User: How does this 70-residue minibinder sit on its target, a DUF892 domain containing protein from Flavobacterium?

Target: MKVKRKKSKTHQSMQQLYDALASQELSEMNMLVMAIANLKEEASSRSLTFLLGNFSATKRRVEYVKQSLQSSAGSFQKEHFSSVGFQREWIALLERTSKGPVRDAAMIAWLQKILHSHMASCRMLSILAKVLERAEEKELFEGFVAQAFDADSQLSDAADNTINFDAALDENRNLVREHYNPNL

Starting binder: MSKHLVKTLASMFRAAKENVDFSEEDLVYYYDALLNEFGADPDEFLEALRDYLPDDDVDSLRREYDRVFG

Folding the sequences together gives this model.
């Protein structure tokens, strides 16, 4: 009796999902580069401008992922639905705000949503890579999750600084008004 | 056509030129998706880009757009 070695239907389905999500994530990583460029052009705060300068485009990471994922055709492809939605939100926030601290806060929130989408994709890719016994790819995506988490924490700190700066300006205006009481 | 849309897509072009992983073909596919989402006319868009990009760059984009979607 000949024992056939066959992959389970579930294992083959996991491989197909991994390949699809990896291809989509490569496109989303390139869109993250473009999102950072959009913010750099619109930022007003010095702390935000400095932070975005340090979020240098990760084209080297995109190239490394492409080389590591030989089974995926990493490129900008027609399946950019999440990226299109994020860009619609970007246009809407520009239409509803002016250059200044309110726009900076809205832009930070917008970029953090993109980072969380990226983290979710990489976390799932890491889990699938583990199931598919792809140790190098598992570690690659775990590293991206850690880097995105750090970037997200830095953006939260920038938002706190922007909000606190506005609060300090309002407090100073109140103090100036009290000193400039016309009854003096 | 929204100036914010045109300005945003011009910014994308500049970012793509700095990243060798972005081809003009990849970019025009993304442009087509966004223009459809906003109901914007590609010919009006490409002409509006001249306010934000050098004419040589817009001409190159127009040639690639016509090649892909022709």
């Amino acid at each position: 009796m000949k024992v056939k070695r066959k992959k389970s239907k579930t294992h083959q389905s996991m491989q197909q999902l991994y390949d699809a999500l990896a291809s989509q994530e490569l496109s989303e990583m390139n869109m993250l580069v473009m999102a950072i460029a959009n913010l750099k052009e619109e930022a007003s705060s010095r702390s935000l401008t400095f932070l975005l300068g340090n979020f240098s485009a990760t084209k080297r990471r995109v190239e490394y992922v492409k080389q590591s994922l030989q089974s995926s055709a990493g490129s900008f492809q027609k399946e950019h639905f999440s990226s299109v939605g994020f860009q619609r939100e970007w246009i809407a926030l520009l239409e509803r705000t002016s250059k200044g601290p309110v726009r900076d806060a809205a832009m930070i929130a917008w970029l953090q949503k993109i980072l969380h989408s990226h983290m979710a994709s990489c976390r799932m890719l890491s889990i699938l890579a583990k199931v598919l016994e792809r140790a190098e790819e598992k570690e690659l995506f775990e590293g991206f999750v850690a880097q995105a988490f750090d970037a997200d924490s830095q953006l939260s700190d920038a938002a706190d600084n922007t909000i606190n700066f506005d609060a300090a300006l309002d407090e100073n205006r109140n103090l100036v008004r009290e000193h400039y009481n016309p009854n003096l | 056509m929204s100036k914010h849309l045109v300005k945003t897509l011009a910014s994308m072009f500049r970012a793509a030129k700095e990243n060798v992983d972005f081809s003009e073909e990849d970019l025009v596919y993304y442009y087509d998706a966004l223009l459809n989402e906003f109901g914007a006319d590609p010919d009006e868009f490409l002409e509006a880009l001249r306010d934000y990009l050098p004419d040589d760059d817009v001409d190159s984009l127009r040639r690639e757009y016509d090649r892909v979607f022709g």

Reply: Its first two helices lie against a mostly helical surface. In helix 1, Thr8 hydrogen-bonds to target Trp90, Ser11 to target Asn38 and Glu41, while Lys7 and Arg14 form salt bridges with target Glu42 and Glu41. Helix 2 covers target Val84, Gln87, Arg88 and Ile91. All structures and outcomes here come from computation, not experiment.

User: Is a variant with Thr8His, Ala16Leu and Leu27Phe predicted to improve on the start?

Reply: No, a step backward. His8 trades the hydrogen bond to target Trp90 for bonds to Asn38 and Gln87, while binder Ser11 loses its bond to target Asn38. The larger ring may compete with its neighbor. The other mutations make no lasting contact.

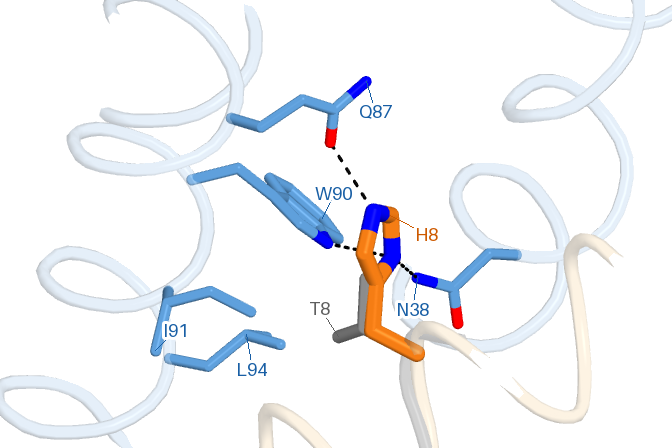
Thr8His beside target Asn38, Gln87 and Trp90, with the old side chain gray, the new one orange and target residues blue. These views use one predicted model apiece and draw its polar contacts as dashes; the description keeps to bonds found in a majority of the models.

User: Do Lys7Met, Asn19Phe and Leu27Phe together gain affinity?

Reply: No, predicted affinity falls. Uncharged Met7 cannot keep the salt bridge to target Glu42, which may outweigh Phe19's added contact with target Val33. Phe27 stays off the interface.

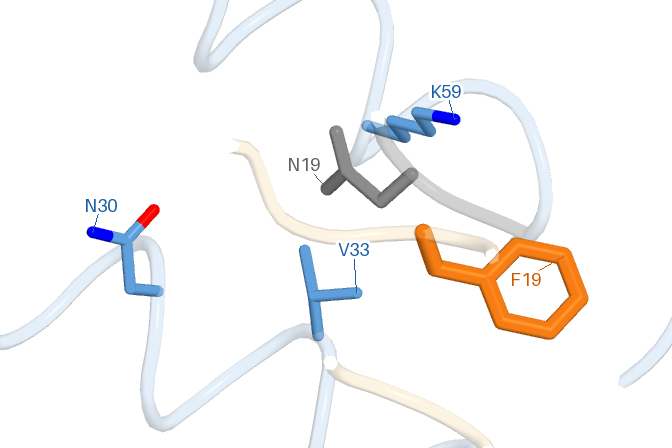
Asn19Phe near target Val33 and Lys59.

User: Do Phe22Met, Asp26Ser and Glu47Asp improve complementarity?

Reply: No, modelled binding worsens, and the binder shifts. Loop residue 22 leaves target Asn30, Met34 and Phe76 for Phe81, and Ser26 bonds to target Glu79's backbone. Asp47 touches nothing on the target. Binder Lys7 loses its salt bridge, so the cost may lie in the rearrangement.

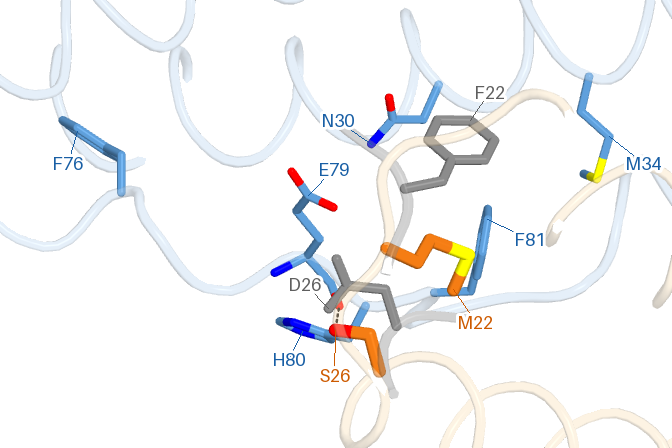
Phe22Met and Asp26Ser with target Met34, Phe76, Glu79 and Phe81.

User: With Thr8Ile, Leu27Met and Phe38Val, does the binder become less sticky?

Reply: No, it is predicted to be about equally sticky, so the start remains the running best. Ile8 gives up its hydrogen bond but reaches target Leu94, Met27 grazes target Met34, and the smaller Val38 loses target Ile91. Binder Ser11's hydrogen bonds disappear while Ser2 gains one to target Glu95. Gains and losses may cancel.

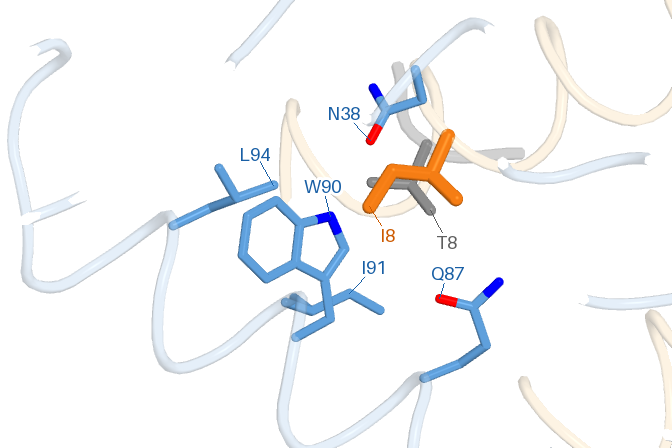
Thr8Ile beside target Trp90, Ile91 and Leu94.

User: Tighter or looser after Met12Tyr, Asn19His and Tyr29Arg?

Reply: Tighter, in the prediction, and this becomes the running best. Tyr12 keeps methionine's contacts with target Met34 and Gln87, adds Asn38, and hydrogen-bonds to Gln87. A ring with a polar tip plausibly suits this partly greasy, partly polar patch. His19 adds target Val33, while Arg29 makes no stable contact. No mutation can be credited alone.

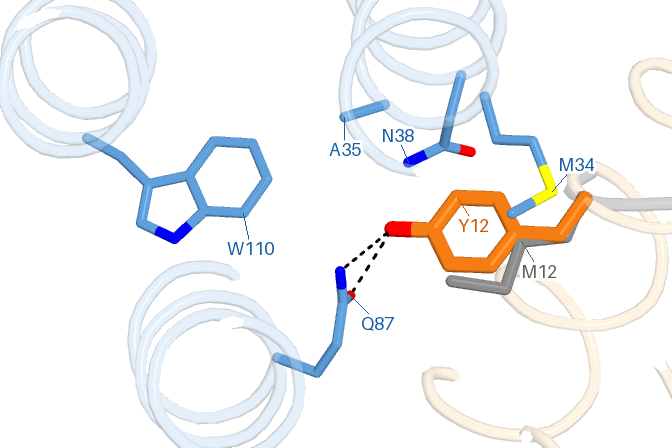
Met12Tyr among target Met34, Asn38 and Gln87.

User: Would Ser11Gly, Arg14Tyr and Leu34Ala make a stronger or weaker candidate?

Reply: Much weaker, the prediction suggests. Gly11 has no hydroxyl for target Asn38 and Glu41, Tyr14 loses the salt bridge to Glu41, and Ala34 hardly reaches target Val84 and Gln87. Both helices lose grip at once.

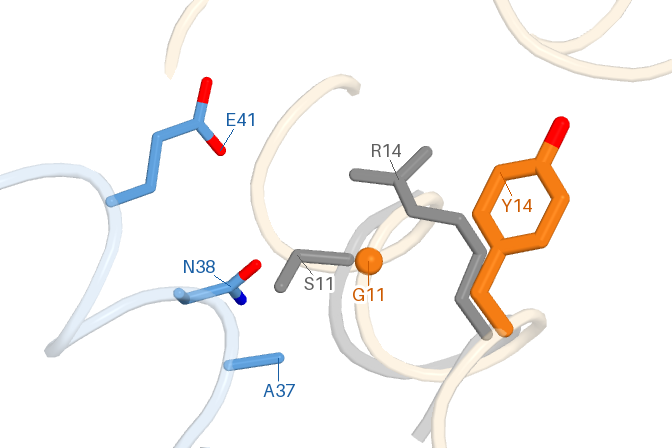
Ser11Gly and Arg14Tyr near target Asn38 and Glu41.

User: Are Tyr12Ser, Val20Ser and Ala33Arg predicted to improve on the running best?

Reply: No, they set it back. Ser12 seems too short for tyrosine's place, only brushing target Met34 and Asn38 and losing the bond to Gln87. Arg33's new contact with target Phe81 apparently cannot compensate, and Ser20 stays clear of the target.

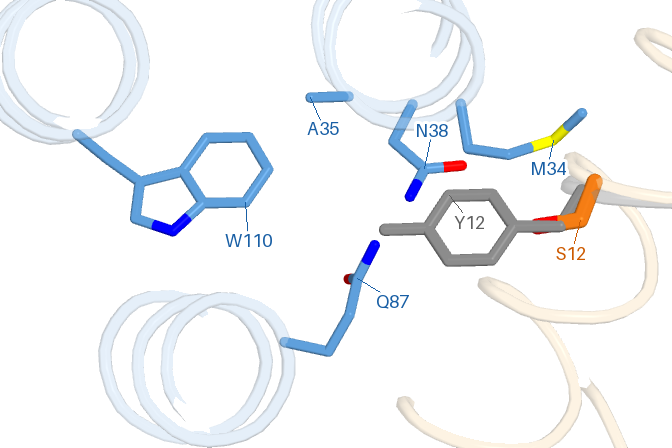
Tyr12Ser among target Met34, Asn38 and Gln87.

User: Is the combination of Glu18Met, Val20Ile and Phe38Met a gain in affinity?

Reply: No, computed affinity drops sharply. Met38 keeps target Ile91 but loses Arg88, Met18 gains a backbone hydrogen bond with target Lys59, and Ile20 skims target Lys66. These modest changes do not explain so large a drop.

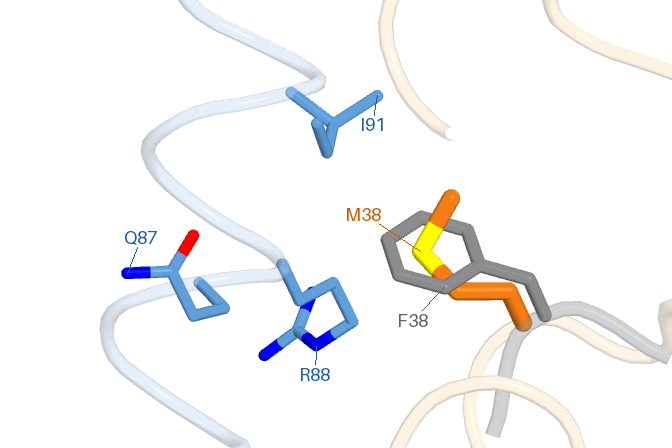
Phe38Met beside target Arg88 and Ile91.

User: Do His4Glu, Tyr31Phe and Asp56Glu improve the fit?

Reply: No, predicted binding worsens. Glu4 loses target Ile91 and brings a negative charge beside target Glu95, which may be unfavorable. Binder Lys7's salt bridge also goes, though Ser2 bonds to target Glu95. Positions 31 and 56 lie off the interface.

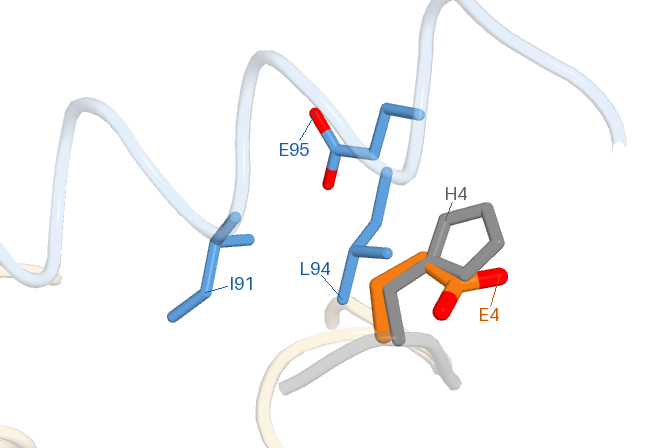
His4Glu near target Ile91, Leu94 and Glu95.

User: Do Ala15Asp, Val20Ala and Phe38Tyr make it less sticky?

Reply: Yes, far less in the prediction, which cannot place the binder reliably. Ala15 rests against target Met34, where a charge would plausibly be unwelcome. Phe38 lies against target Arg88 and Ile91, and Val20 has no firm contact. What the replacements touch is unknown.

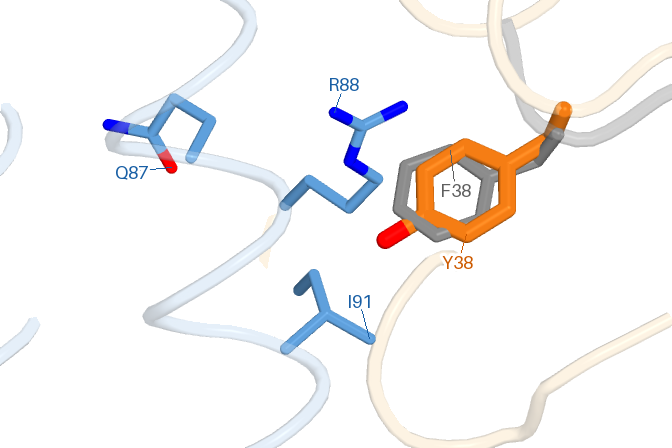
Phe38Tyr with target Gln87, Arg88 and Ile91.

User: Tighter or looser with Ser2Ile, Arg14Met and Tyr30Trp?

Reply: Predicted to be far looser, again without a trustworthy placement. Met14 cannot form a salt bridge with target Glu41. Tryptophan may be too bulky where Tyr30 meets target Met31 and Met34 and bonds to Ser83 and Gln87. Binder Ser2 has only glancing contacts to lose.

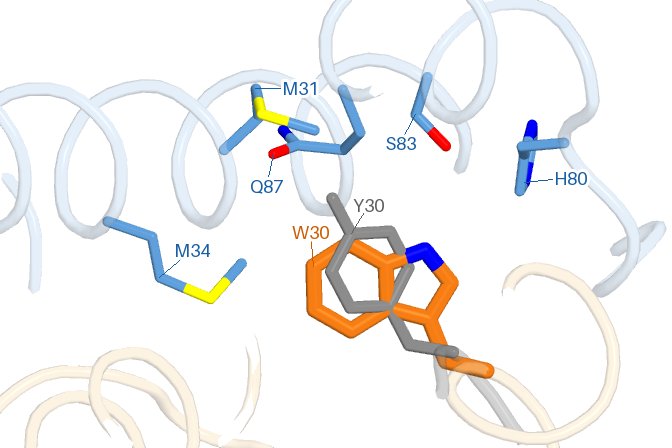
Tyr30Trp with target Met31, Met34, Ser83 and Gln87.

User: Stronger or weaker with Phe22Met, Tyr30Met and Asp56Glu?

Reply: Stronger, as modelled, making this the running best. Met30 gives up tyrosine's hydrogen bonds but nestles among target Met31, Met34 and Phe76, a greasy cluster that may favor a flexible hydrophobic chain. Met22 keeps target Met34 but loses Asn30, and binder Tyr12 gains target Ala35. Glu56 makes no contact. Phe22Met and Asp56Glu each appear in an earlier setback, which points toward Tyr30Met without isolating it.

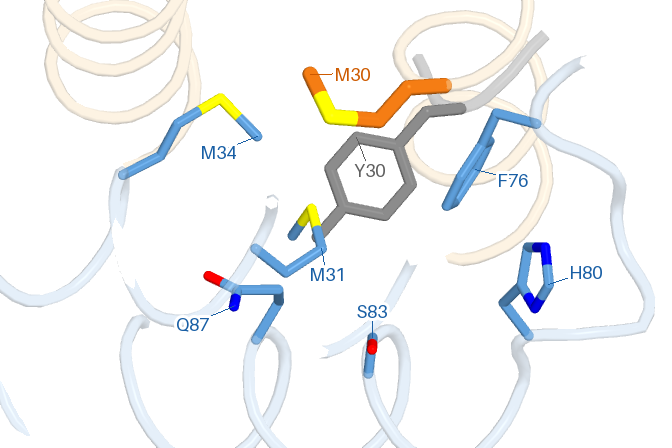
Tyr30Met among target Met31, Met34 and Phe76.

User: Would Ser2Val, Thr8Ile and Arg29Gln be a predicted improvement?

Reply: No, a large step backward. Ile8 again swaps the hydrogen bond to target Trp90 for hydrophobic contacts, Val2 and Gln29 lose faint contacts, and binder His4 leaves target Ile91. Thr8Ile also appears in the roughly neutral variant, so the lost bond alone is a poor explanation.

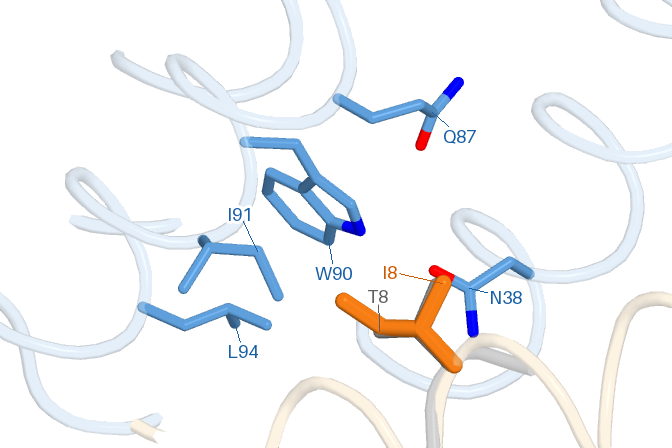
Thr8Ile with target Trp90, Ile91 and Leu94.

User: Do Val20Thr, Asp26Glu and Met30Ser raise affinity?

Reply: No, they reduce predicted affinity. Ser30 loses target Met31, Met34 and Phe76, probably leaving that cluster uncovered. The longer Glu26 loses aspartate's hydrogen bond to target Ser75. Thr20 keeps the contacts that valine now makes with target Asn30 and Val33.

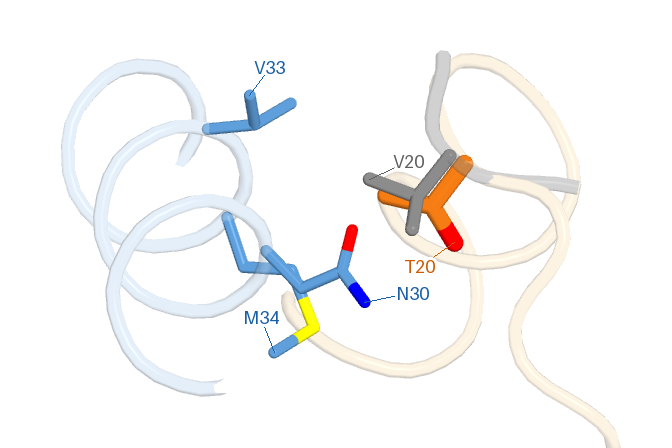
Val20Thr beside target Asn30 and Val33.

User: Do Asp21Glu, Leu34Arg and Glu37Asp improve complementarity?

Reply: No, modelled binding worsens greatly. Arg34 loses target Val84, and the shorter Asp37 loses the salt bridge to target Arg88. Glu21 remains near the like-charged target Glu63. Binder Tyr12 and Met30 also shed contacts, suggesting the disturbance spreads.

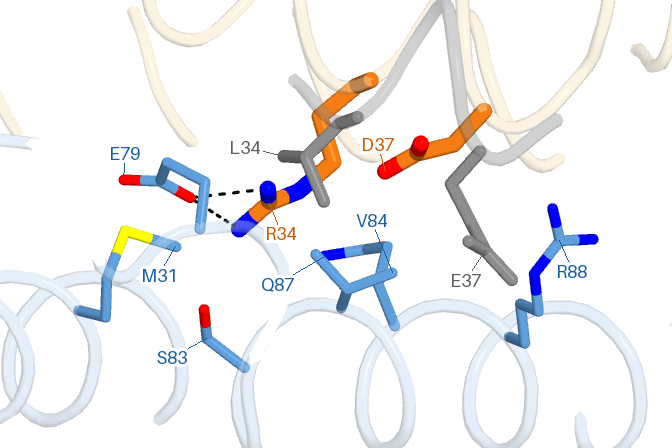
Leu34Arg and Glu37Asp near target Val84, Gln87 and Arg88.

User: Which design comes out best overall?

Reply: The one carrying Met12Tyr, Asn19His, Tyr29Arg, Phe22Met, Tyr30Met and Asp56Glu. It is predicted to bind far better than the start, with a confidently modelled interface.

Final binder: MSKHLVKTLASYFRAAKEHVDMSEEDLVRMYDALLNEFGADPDEFLEALRDYLPDEDVDSLRREYDRVFG

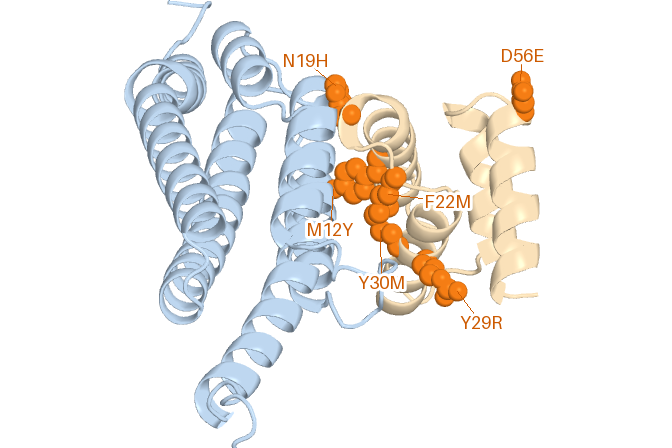
The final complex, with the target pale blue, the binder pale orange and side chains that differ from the start as orange spheres.

User: What does this target want from a binder?

Reply: The predictions favor hydrophobic cover around target Met34, from binder Tyr12, Ala15, Met22 and Met30, with Tyr12 also bonding to target Gln87. Binder Leu34 covers target Val84, while His4 and Phe38 flank target Ile91.

Around these, they favor matched polar partners: binder Lys7 and Arg14 for target Glu42 and Glu41, Glu37 for target Arg88, and the small Thr8, Ser11 and Asp26 for hydrogen bonds to target Trp90, Asn38 and Ser75, respectively.

They suggest avoiding broken salt bridges, very small side chains at binder positions 12, 30 and 34, tryptophan at 30, and charges at 4, 15 or 34. Since every variant changes several residues, each preference remains an inference.